# Fitting a minibinder to a DUF2147 protein

We start with a minibinder of 77 residues, built from five helices, that has no convincing place to sit on its target. That target is a DUF2147 domain-containing protein from Flavobacteriaceae. All the structures and outcomes here are computed rather than measured, so real binding may differ.

Here is the target: MKNWLLSISFGLLSCFYSNAQDIFGKWETYNRHTGEVRSIVEVFQKNGKVYGKVLRIMDKEDRDNLCTECEGDDKNQKIEGLVLMKNYEKDGEEYVDGTITNPNDGKVYRSKIWLDENDPNILNVRGYIGFFYKTMEWERMTE

And here is our starting design: QDEDFELEDEVEDLTRDELRALRLLIGGGGASERVIARYMPSAGAVRAFRAFVRNSSPEEFERFVEEVADFLRDFDQ

Each mutant is made from the best design so far and compared with it, and every substitution is in the binder.

## Mutant 1

We begin with Phe49 to Trp in helix 4, plus Glu67 to Leu and Arg73 to Trp in helix 5. According to the prediction, this mutant binds the target worse than the starting design. All three substitutions add hydrophobic surface, but neither version is placed reliably on the target, so we have no contacts to explain the drop. We keep the starting design.

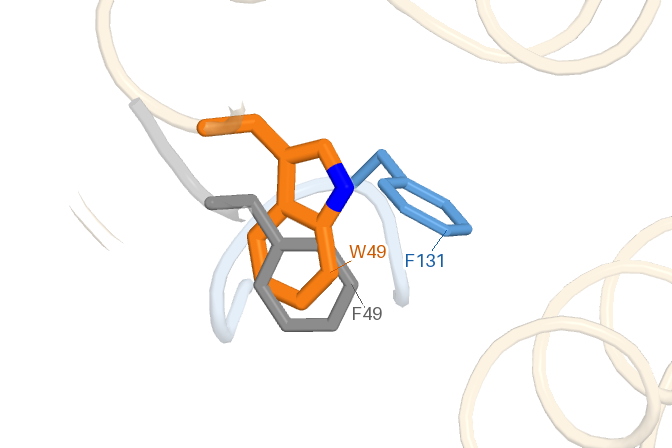
Phe49 to Trp near target Phe131, with the old binder laid onto the new pose, the old side chain gray, the new one orange and the target residue blue. Dashes in these pictures mark polar contacts in a single prediction; the description keeps to bonds found in a majority of the models.

## Mutant 2

If the binder is given Glu18 to Asp, Ala48 to Trp and Phe71 to Ser, it will likely bind the target much as before. We shorten an acid in helix 2, add a large aromatic group to helix 4 and take one from helix 5. The binder's position stays uncertain, and we keep none of these.

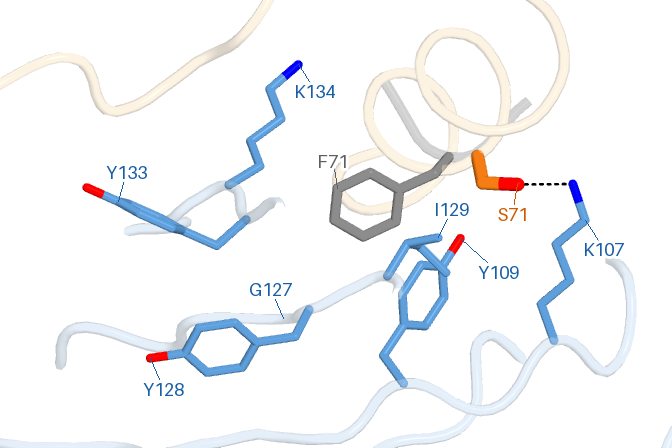
Phe71 to Ser, with target Lys107, Tyr109, Gly127 through Ile129, Tyr133 and Lys134.

## Mutant 3

With Glu8 to Ile, Tyr39 to Phe and Met40 to Val introduced, the predicted affinity holds roughly steady. Helix 1 loses a charge, helix 3 loses a hydroxyl, and the following loop trades a flexible side chain for a short, branched one. No dependable interface appears, and the starting design stays.

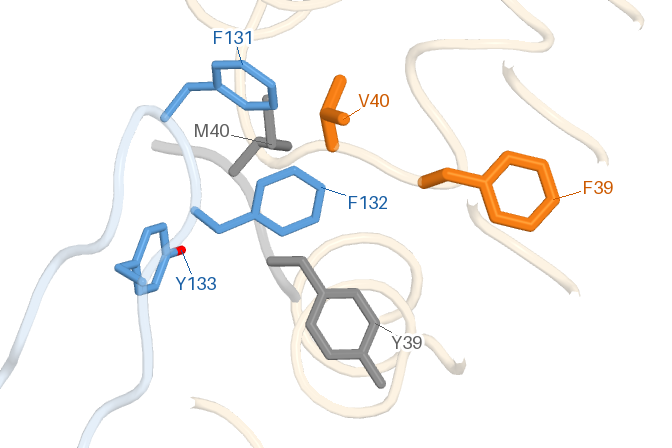
Met40 to Val and Tyr39 to Phe, beside target Phe131, Phe132 and Tyr133.

## Mutant 4

Scoring Pro41 to Met, Asp74 to Thr and Phe75 to Ile suggests poorer binding to the target. The loop after helix 3 gives up a rigid proline, the end of helix 5 an acid, and the tail an aromatic ring. Without a trustworthy arrangement before or after, we cannot say which loss matters. We drop all three.

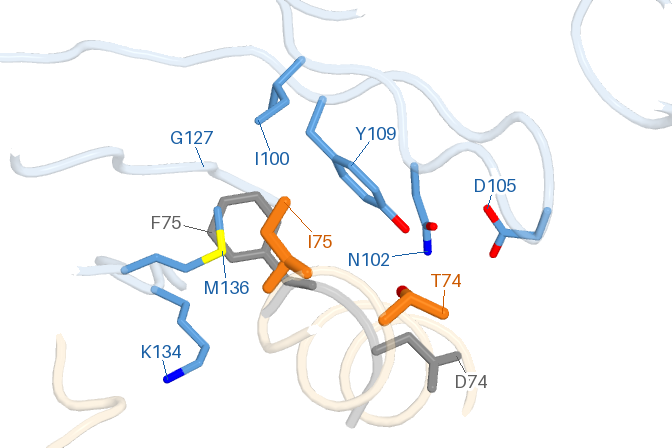
Phe75 to Ile and Asp74 to Thr, among target residues including Ile100, Asn102, Tyr109 and Met136.

## Mutant 5

Now take Tyr39 to Leu, Pro41 to Leu and Asp74 to Pro. According to the prediction, this mutant binds worse than the best design so far. Helix 3 loses a ring, the next loop loses its proline, and helix 5 acquires one. Proline can disturb a helix, but that is only a guess here, because the docking remains unresolved. We set this mutant aside.

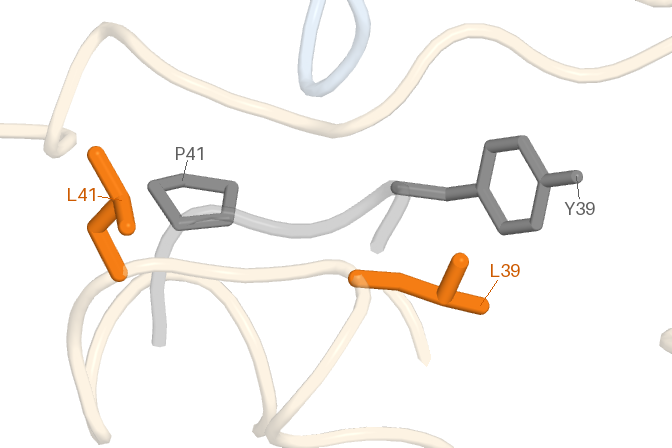
Tyr39 to Leu and Pro41 to Leu, with the old binder laid onto the new pose and no target residue close enough to draw.

## Mutant 6

Give the binder Arg38 to Ile in helix 3, Phe52 to Glu in helix 4 and Asp76 to Thr in the tail, and it will likely bind the target worse. Putting a charge in place of a hydrophobic ring could upset the packing of the helices, though again we have no reliable contacts to consult. We stay with the starting design.

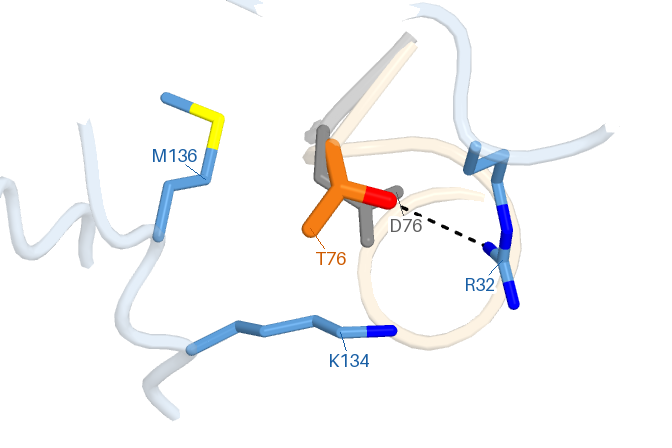
Asp76 to Thr, with target Arg32, Lys134 and Met136.

## Mutant 7

With Met40 to Phe, Val68 to Ser and Asp74 to Asn introduced, the predicted affinity rises, and the binder now settles into a definite position. Its loop residue Phe40 rests against target Phe131 and Phe132. From helix 5, Ser68 also meets target Phe132, and Asn74 makes a backbone hydrogen bond with target Asn102.

A phenylalanine is a natural partner for those target rings, since clustering shields them all from water. But the substitutions arrive together, so this mutant alone cannot assign the credit. We carry all three forward.

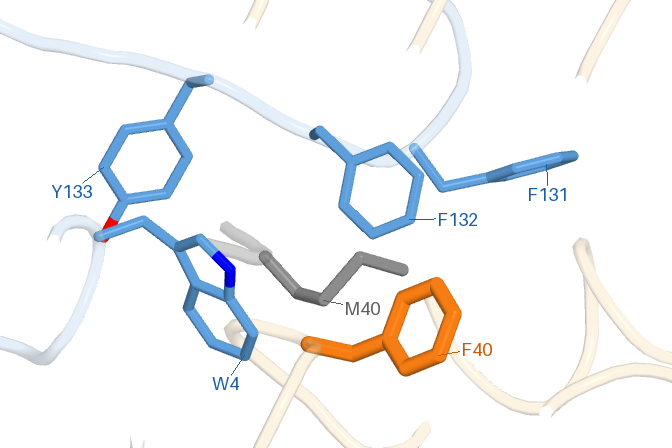
Met40 to Phe, with target Trp4, Phe131, Phe132 and Tyr133.

## Mutant 8

Scoring Glu8 to Leu, in helix 1, suggests better binding to the target. Neither side chain touches the target consistently. Elsewhere, binder Leu72 comes to lie against target Lys134, while binder Asp76 leaves target Arg32 and binder Gln77 loses its hydrogen bond to target His33. That mixed exchange does not clearly explain the gain, which may come indirectly through the binder's fold. We keep Leu8.

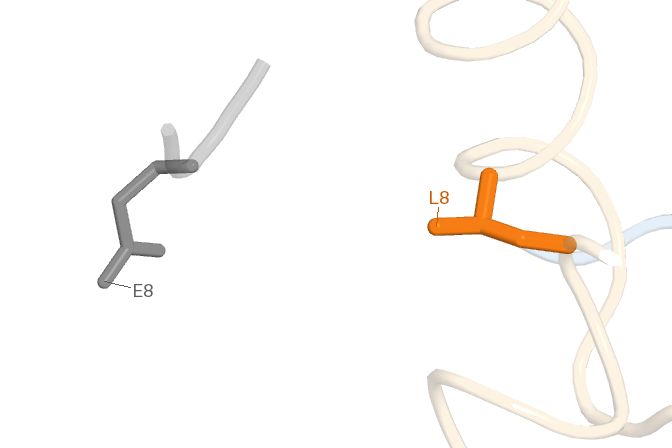
Glu8 to Leu, with the old binder laid onto the new pose and no target residue within drawing range.

## Mutant 9

Next come Arg38 to Asn in helix 3, and Asp70 to Arg and Leu72 to Phe in helix 5. According to the prediction, this mutant binds far better than the best design so far.

Binder position 72 keeps its backbone hydrogen bond to target Lys134, but where the leucine leans on that lysine, the new ring lies against target Phe132. Binder Asp70 sits uncomfortably near the negative target Asp105; Arg70 instead runs against target Lys107, although that too is a like charge. Binder position 38 only grazes target Tyr133 either way.

Elsewhere, binder Phe49 reaches target Phe132, while target Arg32 gains a backbone hydrogen bond from binder Arg73 and contact with binder Asp76. A fuller aromatic cluster is a plausible contributor, though the effects are entangled. All three substitutions go forward.

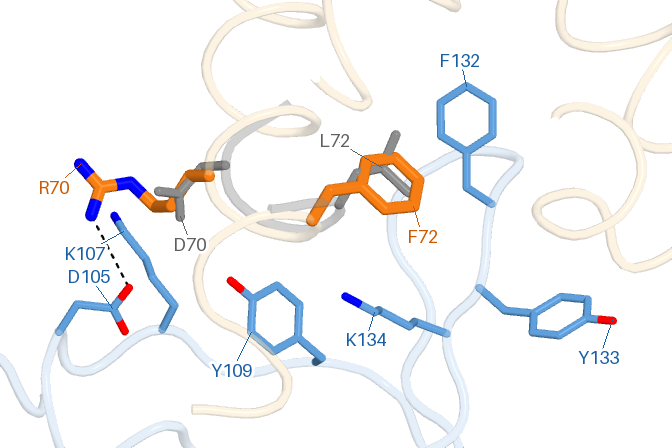
Leu72 to Phe and Asp70 to Arg, with target residues including Asp105, Lys107, Phe132 and Lys134.

## Mutant 10

If the binder is given Val35 to Glu, in helix 3, it will likely bind the target better. Neither residue has a lasting contact with the target, so the interface offers no explanation. Glutamate generally suits a helix better than valine does, which might steady this segment. Glu35 joins the best design so far.

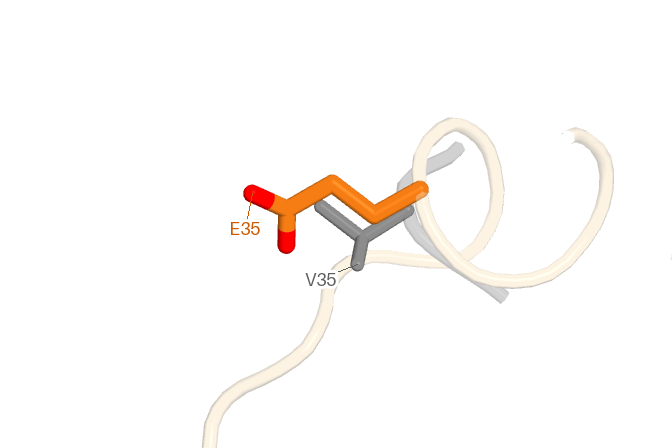
Val35 to Glu, with no target residue near enough to show.

## Mutant 11

With Phe72 to Ile introduced in helix 5, the predicted affinity falls. The backbone hydrogen bond to target Lys134 survives, but the contact with target Phe132 goes. Notice that leucine at this position also lacks that contact. We can infer that being hydrophobic is not enough here, and that the ring's reach or flat face matters. We keep Phe72.

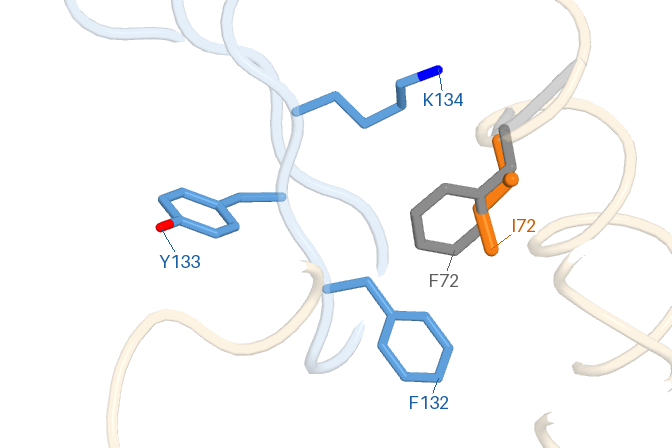
Phe72 to Ile, beside target Phe132, Tyr133 and Lys134.

## Mutant 12

Scoring Ala21 to Arg and Ile26 to Leu in helix 2, together with Asn38 to Arg in helix 3, suggests far poorer binding. Of the old residues, only Asn38 so much as brushes the target, at Tyr133, and none of the new ones stays in touch with it.

The larger changes are next door. Binder Leu22 and Leu25 let go of target Phe132, which meets binder Leu19 instead, and binder Tyr39 loses its backbone-to-backbone hydrogen bond with target Tyr133. Perhaps the helices shift, though we cannot tell which substitution is responsible. We discard all three.

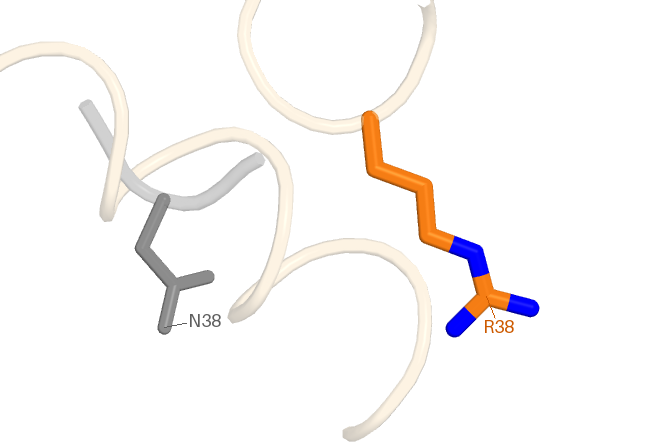
Asn38 to Arg, with the old binder laid onto the new pose and no target residue close enough to appear.

## Mutant 13

According to the prediction, the Asp76 to Glu mutant binds worse than the best design so far. In the binder's tail, Asp76 nestles against target Arg32 and Met136 and forms salt bridges with target Arg32 and Lys134. Glutamate touches these same residues and keeps the bridge to Lys134, but loses the one to Arg32. The charge is unchanged, so the extra methylene probably puts the carboxylate out of position. Asp76 stays.

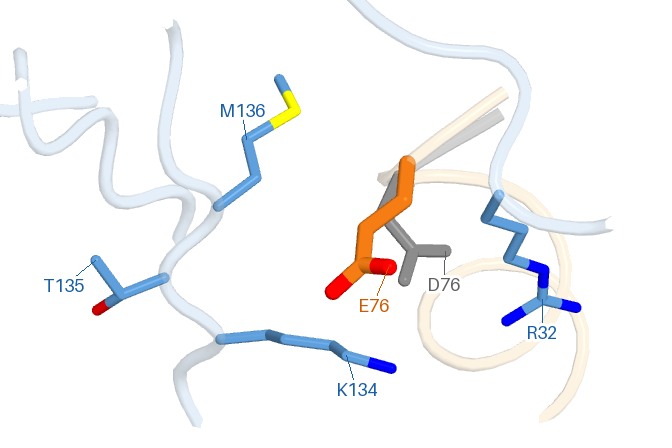
Asp76 to Glu, with target Arg32, Lys134, Thr135 and Met136.

## Mutant 14

If we give the binder Ser68 to Met, Arg70 to Trp and Asp76 to Gln, it will likely bind far worse. Helix 5 actually gains contacts. Met68 reaches target Ile129 as well as Phe132, and Trp70, free of the arginine's repulsion, lies against target Asp105 and Lys107 and hydrogen bonds to the aspartate.

In the tail, however, neutral Gln76 merely touches target Arg32, with no salt bridges and no contact with target Met136. Binder Gln77 also loses its hydrogen bonds to target His33 and target Arg38. The losses in the tail may outweigh the gains, but no substitution is isolated here, and none is kept.

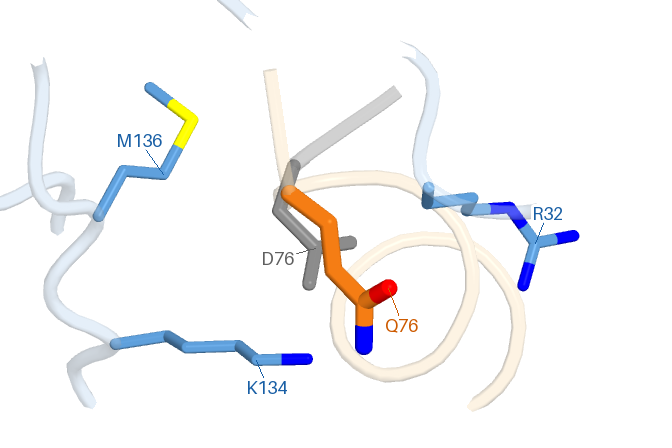
Asp76 to Gln, with target Arg32, Lys134 and Met136.

## Mutant 15

With Phe49 to Tyr in helix 4, and Ala69 to Met and Arg70 to Asp in helix 5, the predicted affinity falls. You might expect the opposite, because binder Asp70 turns a repulsion with target Lys107 into a salt bridge. But the arginine's packing against that lysine is gone, and binder Tyr49 keeps target Phe131 while losing Phe132. Position 69 makes no regular contact either way. A hydroxyl may be unwelcome among the rings, although we cannot separate the causes. We leave this mutant behind.

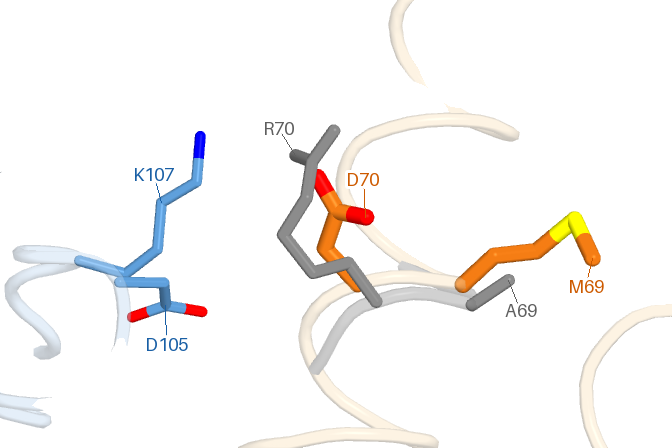
Arg70 to Asp and Ala69 to Met, with target Asp105 and Lys107.

## Mutant 16

Scoring Phe40 to Met, which restores the original loop residue, suggests poorer binding. The phenylalanine spans target Phe131 and Phe132, whereas methionine reaches only Phe132. This isolates one substitution from mutant 7 and supports the idea that a broad ring helps here. Valine, tried alongside other changes in mutant 3, brings no gain either. We retain Phe40.

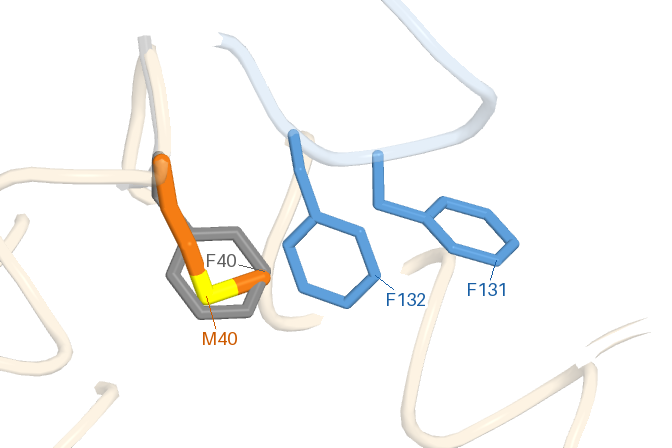
Phe40 to Met, beside target Phe131 and Phe132.

## Mutant 17

According to the prediction, the Asp76 to Val mutant binds far worse than the best design so far. Valine still touches target Arg32 and Lys134, but cannot form salt bridges, and it misses target Met136. Binder Phe72 also loses its backbone hydrogen bond to target Lys134, and binder Gln77 its hydrogen bonds to target His33 and target Arg38. Since glutamate costs less than valine, the negative charge seems to hold the tail in place. We keep Asp76.

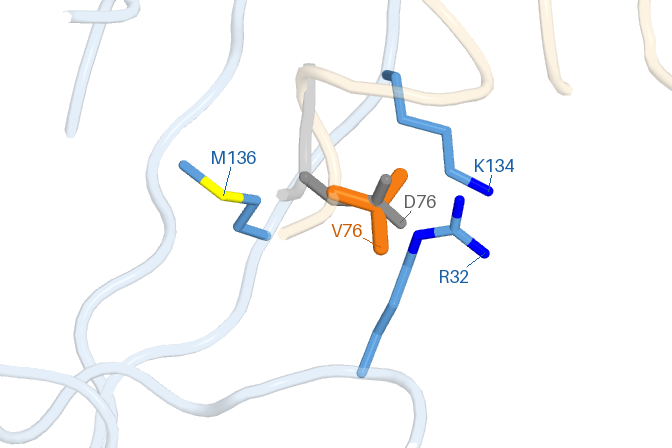
Asp76 to Val, with target Arg32, Lys134 and Met136.

## Mutant 18

If the binder is given Leu7 to Ile, in helix 1, it will likely bind about as well as before. These side chains share their size and hydrophobic character, and neither engages the target consistently, which may be why so little happens. Leu7 stays.

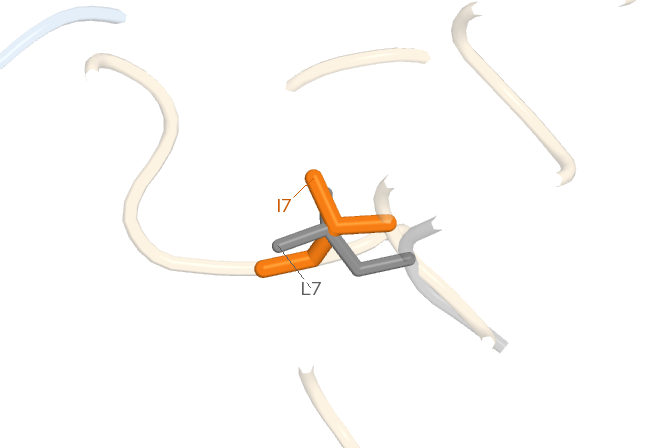
Leu7 to Ile, with no target residue close enough to draw.

## What this target wants

Our best design overall is mutant 10, which is predicted to bind far better than the start, with a confidently modelled interface. It carries Glu8 to Leu, Val35 to Glu, Arg38 to Asn, Met40 to Phe, Val68 to Ser, Asp70 to Arg, Leu72 to Phe and Asp74 to Asn.

Here is its sequence: QDEDFELLDEVEDLTRDELRALRLLIGGGGASEREIANYFPSAGAVRAFRAFVRNSSPEEFERFVEESARFFRNFDQ

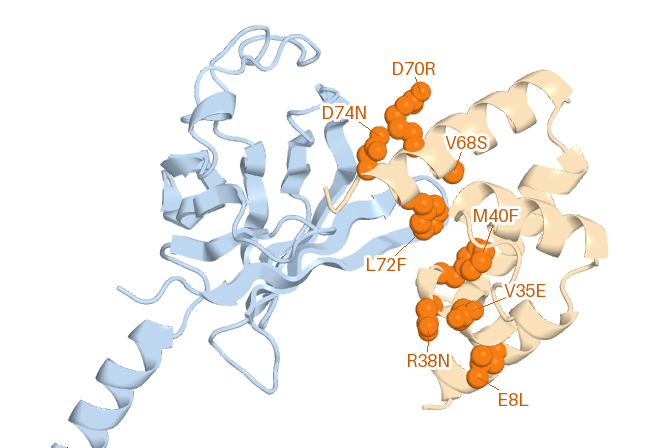
The whole final complex, with the target pale blue, the binder pale orange and the side chains that differ from the start as orange spheres.

So what do the predictions favor? First, a hydrophobic cradle for target Phe131 and Phe132. Phenylalanine at binder positions 40 and 72 has the clearest support, with binder Leu22, Leu25, Ala48, Phe49, Phe52, Phe64 and Ser68 completing the lining. Alongside, the backbone of binder Tyr39 pairs with that of target Tyr133.

Second, the modelled interface lays binder Phe71 and Phe75 across the target's strands, around Tyr109, Gly127 and Lys134. Large rings look well suited there, though neither position is tested alone.

Third, the predictions favor a short acid at binder position 76, where aspartate bridges target Arg32 and Lys134, flanked by hydrogen bonds from binder Arg73, Asn74 and Gln77. Away from the interface, they also prefer binder Leu8 and Glu35, for reasons the contacts do not reveal.

They argue against trading the rings at 40 and 72 for the aliphatic side chains we have seen, and against lengthening or neutralizing Asp76. They also warn against combinations that win a new contact while loosening the cradle around target Phe132 or the tail's hold on target Arg32 and Lys134.